# Tuning a minibinder against deoxycytidine triphosphate deaminase

The starting design was a 92-residue minibinder that laid a short strand and two helices against its target, a deoxycytidine triphosphate deaminase from the Bacteroidota/Chlorobiota group.

Target: MHLLSADDTRQRLDGLVHFDTQSSAARDGLDLTVAAVFAFTGPGQLDFGGDEERPAERRRLDPEKRAPDDDYGWWNLDAGSYAVRFNESVELSAGRLALLTPHERLLRTAAHHPVCALRAPREASEALEAVLSVGSAGVHIKENARLSTLLLFEEGG

Starting design: GDITLDEEDLALFREMAEEFFEKAAESPEAARRFLRELPEDDETGRRVSEFLRRLGRIFLEEIAYFGRDDPEQRQALPRNFKSVMELLLSFR

Modelled complex:
């Protein structure tokens, strides 16, 4: 089993905002950046067989600029659950596995998402998303905020 | 940098990860101390210890944050880490 470096992981990702900022000497993965935040507006449906499966209803939230000439806005989130979509995408072929992990910076804001395993096969067109749980104090997330880290693994070694 | 674990390394990693689970169930401080004091007496030990530290740090912040308010929550978080670790070990 081989955990890829940030440089090797870069070659497997599309949509990086700024590689030097998204890489860390203390971590081998690449930090992912927030492209969109969704509120859940209605329940999803799960069954045994899959024929009655329906994703939850959701609404894309608009970020708010703090000053009119700012290039980027903020999602000012109250306590609750949200879907977060990242700018980055990853294709996973046979023999590859990724972990989508919460960034330590996120945990310090009393918000989190679970560690998620991404398995092959995975198409680059599949959106990278996490379900974000926001604590009672809320959290303010700027466009392109680094709140998750992707770790990439290969078989062999 | 890169870390590569062979089958012998993965067997040692499983043993050390199970002890980490036990320490995490005791307290976040016990888990943090365990990661700090991992054996580095040979190259295999150093490589496996480095890998466990990198993965263990991902969950250590969750254990410390959520475990502060609820001891039962502190015990549940090592189960999630254990599930991820079992998946990685099956992947090879």
């Amino acid at each position: 089993m081989h955990l890829l470096s940030a440089d090797d992981t870069r070659q497997r990702l599309d949509g990086l905002v700024h590689f030097d900022t998204q890489s860390s000497a203390a971590r081998d993965g690449l930090d992912l950046t927030v492209a969109a935040v969704f509120a859940f507006t209605g329940p999803g449906q799960l069954d045994f067989g899959g024929d009655e499966e329906r994703p939850a209803e959701r609404r894309r939230l608009d970020p708010e600029k703090r000053a009119p000439d700012d290039d980027y806005g903020w999602w000012n989130l109250d306590a609750g659950s949200y879907a977060v979509r990242f700018n980055e995408s990853v294709e996973l072929s046979a023999g590859r596995l990724a972990l989508l992990t919460p960034h330590e910076r996120l945990l310090r804001t009393a918000a989190h998402h679970p560690v998620c395993a991404l398995r092959a096969p995975r198409e680059a067109s599949e959106a990278l998303e996490a379900v974000l749980s926001v604590g009672s104090a809320g959290v303010h997330i700027k466009e392109n905020a680094r709140l998750s880290t992707l770790l990439l693994f290969e078989e062999g070694g | 940098g890169d870390i590569t674990l062979d089958e012998e390394d993965l067997a040692l990693f499983r043993e050390m990860a199970e002890e980490f689970f036990e320490k995490a169930a005791e307290s976040p401080e016990a888990a943090r101390r365990f990661l700090r004091e991992l054996p580095e007496d040979d190259e295999t030990g150093r490589r496996v210890s480095e890998f466990l530290r990198r993965l263990g740090r991902i969950f250590l912040e969750e254990i410390a944050y959520f475990g502060r308010d609820d001891p039962e929550q502190r015990q549940a978080l090592p189960r999630n880490f254990k599930s991820v670790m079992e998946l990685l070990l099956s992947f090879r």

The binder's Ile3 and Leu5 paired, backbone to backbone, with the target's Leu3 and Met1. Its Phe51, Leu88 and Phe91 gathered around the target's Met1 and Phe153, while its third helix stretched from target Asp28 to His112.

All structures and binding outcomes here were computed, not measured. Each trial mutated the binder and was compared with the baseline, the best design up to that point.

## Trial 1: D2N and F91M

D2N with F91M had a favorable effect on predicted binding and became the baseline. Asp2 had sat near the target's Asp8, like charge against like; neutral Asn2 hydrogen-bonded to it, plausibly turning repulsion into attraction. In the binder's tail, Met91 kept most of phenylalanine's contacts, including target Met1 and Phe153.

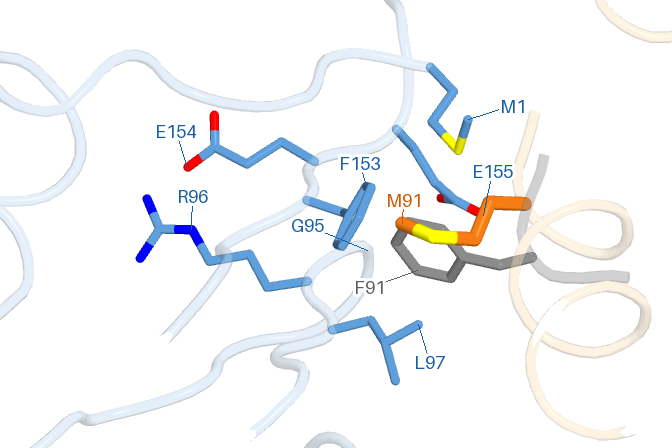
F91M, with the old side chain gray, the new one orange, and target residues including Met1, Leu97 and Phe153 blue. Dashes in these pictures mark polar contacts in a single prediction; only those that persist from model to model count as bonds in the text.

## Trial 2: E50R and E61N

The binder carrying E50R and E61N outperformed the baseline in predicted binding and replaced it. On the third helix, Arg50 formed a new salt bridge with target Asp28. Asn61 gave up a salt bridge to target Arg108 and rested on Leu107, but removed a negative charge beside Glu104. Either mutation could have supplied the gain.

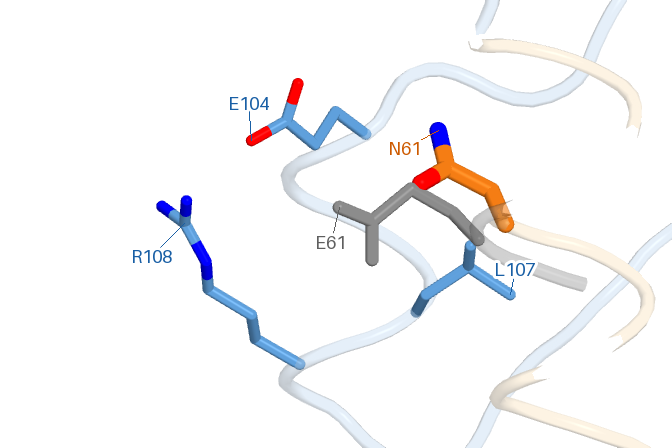
E61N beside target Glu104, Leu107 and Arg108.

## Trial 3: I3V and I58V

The I3V and I58V changes seemed to hurt predicted binding and were dropped. Each removed one carbon. Val3 kept its backbone pairing but lost the packing against target Leu3, while Val58 still reached target Thr101. Thinner packing may have been the cost.

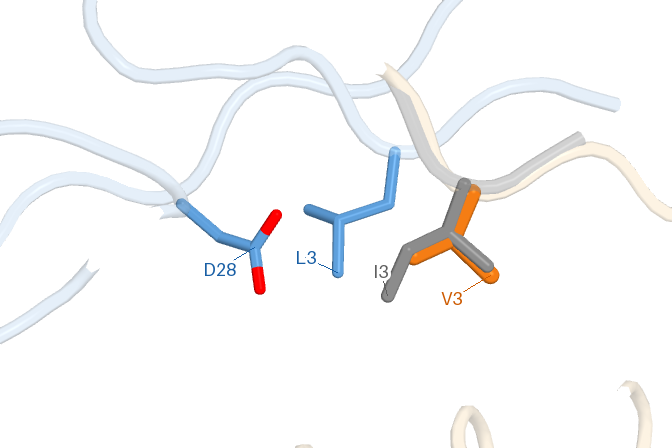
I3V beside target Leu3 and Asp28.

## Trial 4: I3L and L5F

With I3L and L5F in place, the binder was predicted to bind more loosely, so the baseline stayed. Both strand residues kept their backbone bonds, leucine still packed on target Leu3, and Phe5 added contact with target Met1. These contacts did not explain the decline.

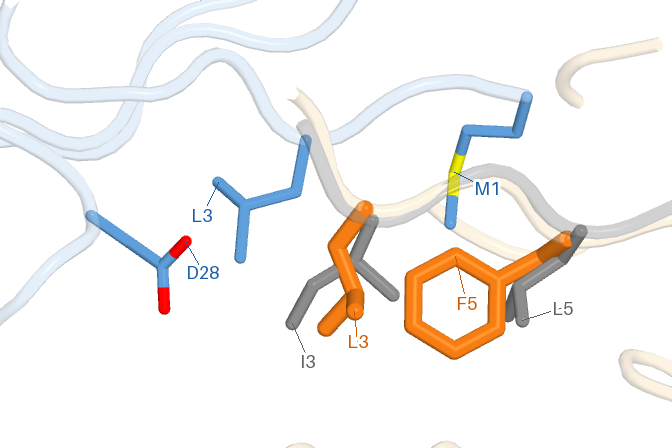
I3L and L5F beside target Met1, Leu3 and Asp28.

## Trial 5: I3V and R54H

I3V with R54H was strongly unfavorable for predicted binding and was discarded. Val3 again lost its packing. Arg54, on the third helix, had hydrogen-bonded to the backbone of target Asp28; His54 instead lay against target Arg27 and Leu151. The shorter ring may have been unable to reach that anchor.

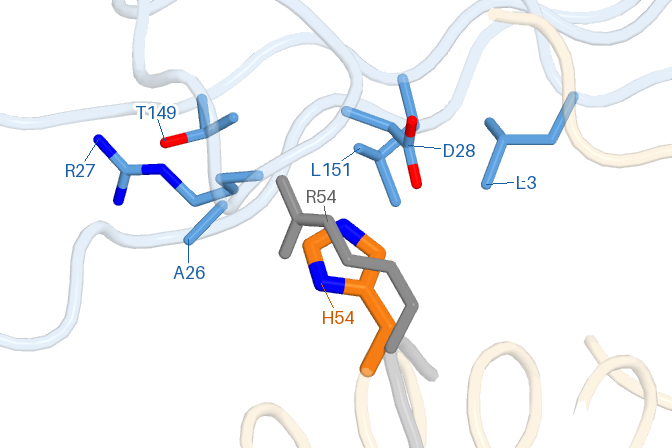
R54H among target residues including Arg27, Asp28 and Leu151.

## Trial 6: P78I and V84I

The P78I and V84I variant surpassed the baseline in modelled binding and took its place. Both sites lay on the fourth helix. Ile84 packed on target Leu99, as valine had, and position 78 still made no steady contact. The binder's Phe81 newly met target Val115, so the helix may have settled more snugly.

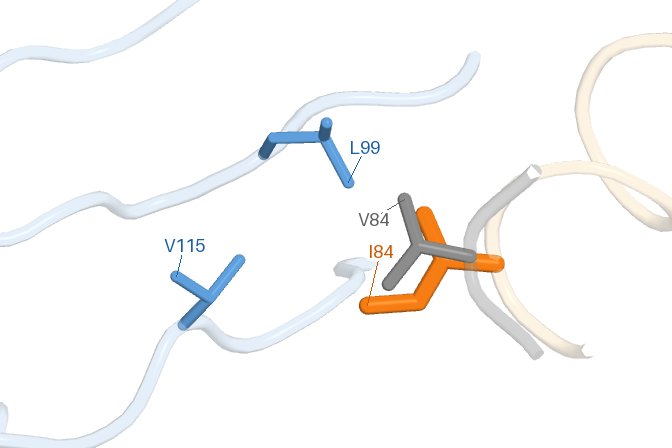
V84I beside target Leu99 and Val115.

## Trial 7: L10K and G45E

L10K and G45E seemed to do nothing for predicted binding and were not kept. Leu10, on the first helix, had only grazed target Met1, and neither new residue made steady contact. The salt bridge to target Asp28 passed from the binder's Arg50 to Arg54.

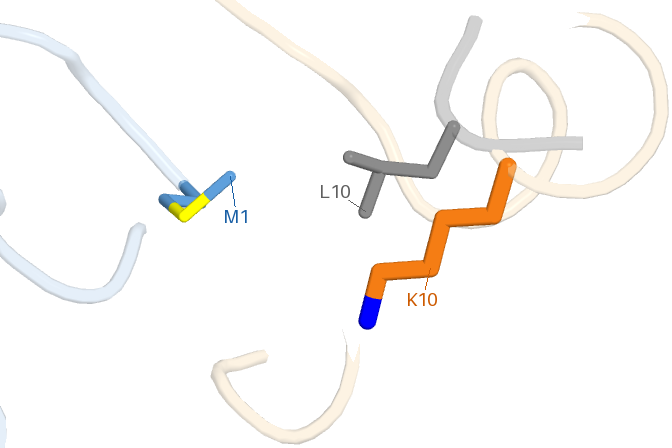
L10K near target Met1.

## Trial 8: N2S and R54T

Once N2S and R54T were introduced, predicted binding loosened, and the baseline stood. Ser2 retained hydrogen bonds to target Asp8 and the Ser5 backbone but lost the one to Ser5's side chain. Thr54 hydrogen-bonded to target Asp28, though not to its backbone. Both shorter residues may have been poorer substitutes.

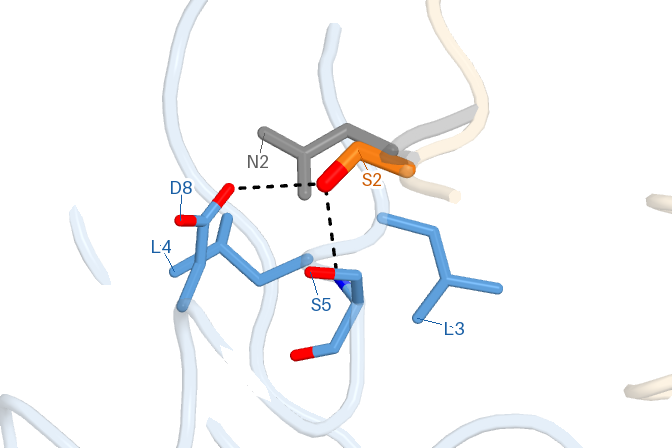
N2S beside target Leu3, Leu4, Ser5 and Asp8.

## Trial 9: I58S and Y65E

I58S with Y65E had a large unfavorable effect on predicted binding and was set aside. Ser58 kept target Thr101 but lost Leu151. Tyr65 had rested on target Leu107 and His112, whereas Glu65 only skimmed Leu107 and Ala110. Stripping nonpolar surface from the third helix at two places was a likely cause.

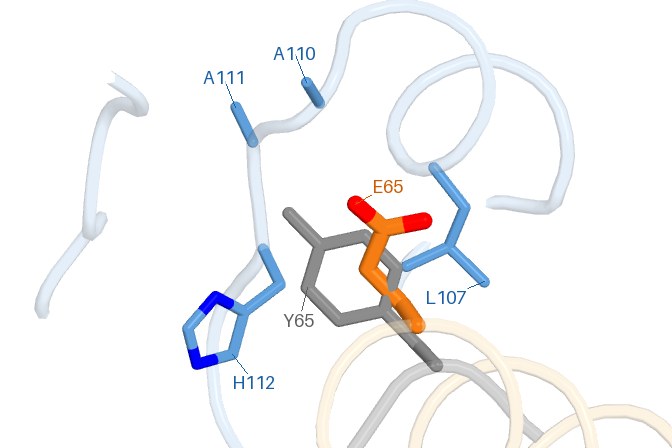
Y65E beside target Leu107, Ala110, Ala111 and His112.

## Trial 10: N2S and M91F

The binder with N2S and M91F fell short of the baseline in predicted binding and went no further. Ser2 this time lost all of asparagine's hydrogen bonds to target Ser5 and Asp8, a plausible penalty. Phe91 kept methionine's contacts and added target Gly95, which did not rescue the pair.

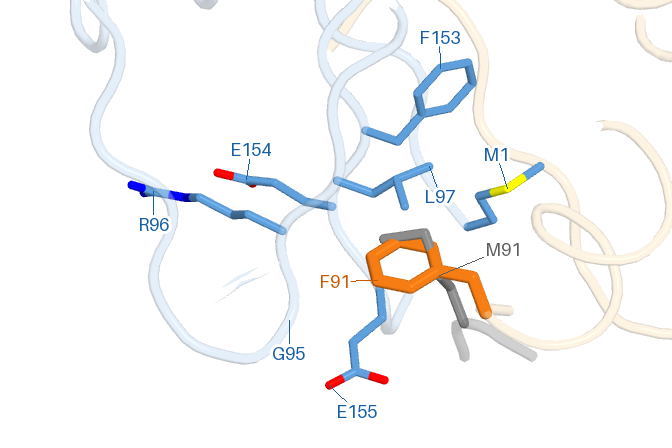
M91F among target residues including Met1, Gly95 and Phe153.

## Trial 11: I3V and F21A

I3V and F21A seemed to help predicted binding, and this became the baseline. Val3 kept only its backbone pairing, and position 21, on the first helix, had no steady contact before or after. Elsewhere, the binder's Phe59 gained target Val115 and its Glu62 gained Pro102. Since I3V had accompanied two declines, an indirect effect of Ala21 was plausible, though never isolated.

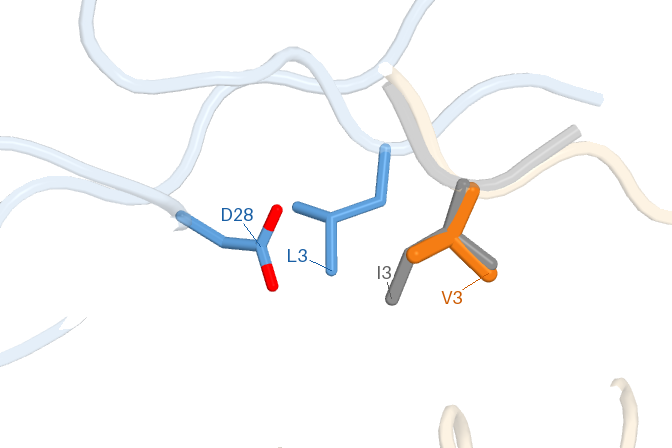
I3V alongside target Leu3 and Asp28.

## Trial 12: F51Y and L88F

With F51Y and L88F, the binder was expected to hold the target more loosely, and both were dropped. Tyr51 lost target Leu3. Phe88 added target Leu97 and Leu99, but the binder's Met91 lost Phe153 and Glu154. The extra bulk and hydroxyl may have disturbed this hydrophobic cluster.

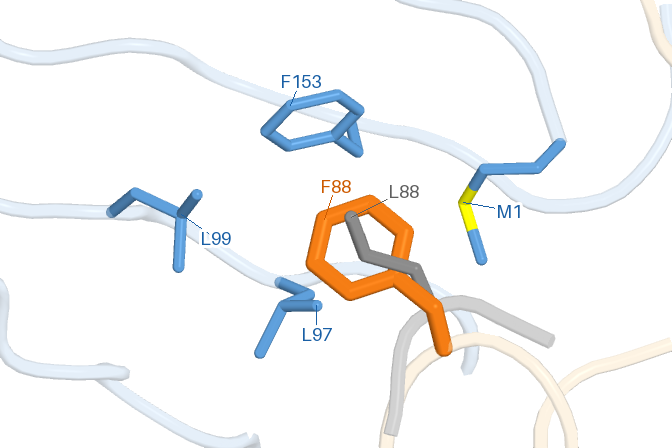
L88F among target Met1, Leu97, Leu99 and Phe153.

## Trial 13: L5F and I84F

L5F with I84F was sharply unfavorable for predicted binding and was rejected. Phe5 again touched target Met1, and Phe84 added target Val115 and Cys116 to isoleucine's Leu99 and Ala117. Meanwhile, the binder's Glu62 lost its hydrogen bond to target His112. The rings may have displaced the neighboring interface.

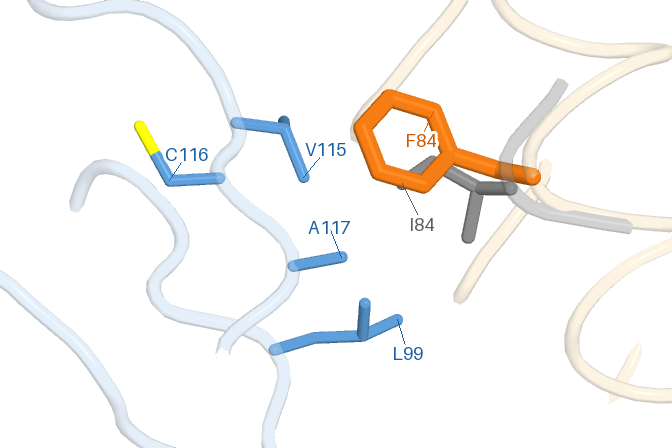
I84F among target Leu99, Val115, Cys116 and Ala117.

## Trial 14: V3M and I84M

The V3M and I84M variant roughly matched the baseline in predicted binding and was not adopted. Met3 restored packing on target Leu3, while Met84 traded target Leu99 for Val115. Both sites appeared to tolerate a flexible nonpolar chain, unless opposing effects cancelled.

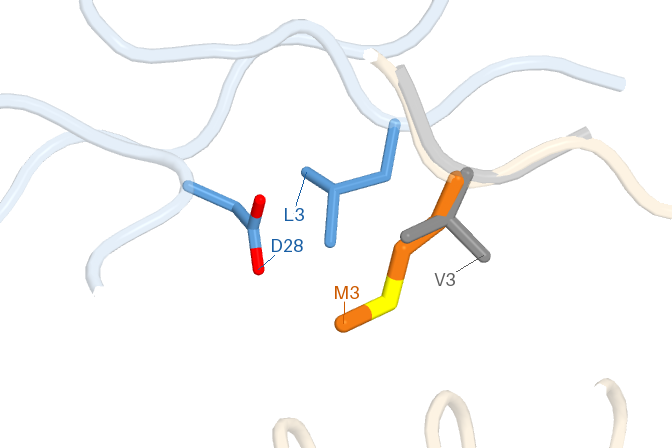
V3M beside target Leu3 and Asp28.

## Trial 15: Y65R and N80T

Y65R and N80T seemed to hurt predicted binding, leaving the baseline unchanged. Tyr65 had lain across target Glu104, Leu107 and Arg108. Arg65 kept Leu107 and hydrogen-bonded to the target backbone at Leu106, Thr109 and Ala111. Thr80, on the fourth helix, lost asparagine's bond to the target's Val115 backbone. The new bonds apparently did not repay those losses.

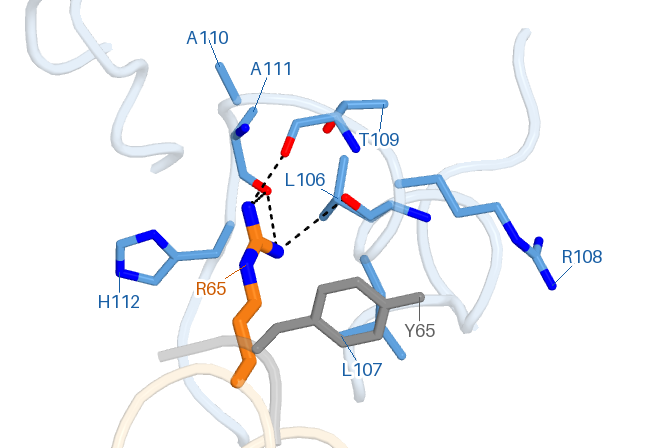
Y65R beside target residues Leu106 through His112.

## Trial 16: V3I and R50H

Once V3I and R50H were made, the binder was predicted to bind about as before, and the baseline was retained. Ile3 regained packing on target Leu3. Arg50 had by then sat near the like-charged target Arg27, and His50 made no steady contact, suggesting that arginine was dispensable there.

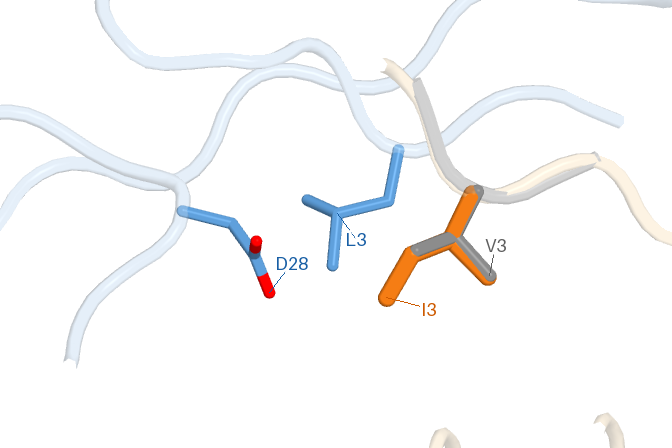
V3I alongside target Leu3 and Asp28.

## What this target wants from a binder

The best design came from trial 11 and carried D2N, I3V, F21A, E50R, E61N, P78I, V84I and F91M. It was predicted to bind far better than the start, with a confidently modelled interface.

Final design: GNVTLDEEDLALFREMAEEFAEKAAESPEAARRFLRELPEDDETGRRVSRFLRRLGRIFLNEIAYFGRDDPEQRQALIRNFKSIMELLLSMR

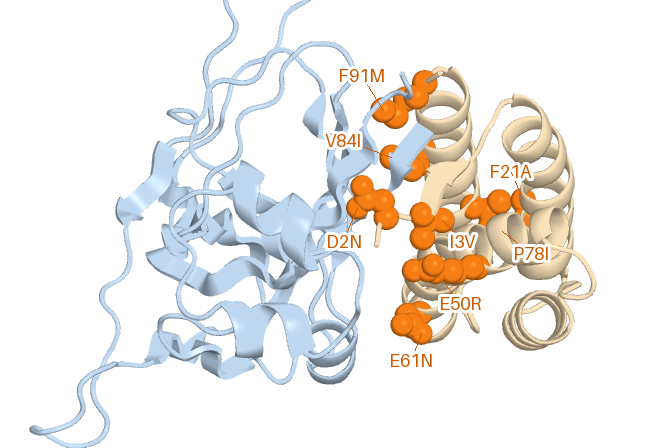
The whole final complex, target pale blue and binder pale orange, with side chains that differ from the start as orange spheres.

Because mutations came in pairs, individual preferences remained inferences. The predictions favored a strand pairing with the target's Met1 and Leu3, with leucine at binder position 5 and some freedom among valine, isoleucine and methionine at 3. They favored neutral asparagines at binder positions 2 and 61, facing the target's acidic Asp8 and Glu104.

The favored hydrophobic contacts came from the binder's Phe51, Leu88 and Met91 around target Met1 and Phe153, with Ile58 on target Thr101 and Tyr65 on Leu107. Binder position 84 suited isoleucine or methionine, while Arg54 and Asn80 held the target backbone at Asp28 and Val115.

The predictions argued against phenylalanine at binder positions 5, 84 and 88, shorter residues at 2, 54 and 58, and charge in place of Tyr65. Additional contacts alone were no guarantee of better predicted binding.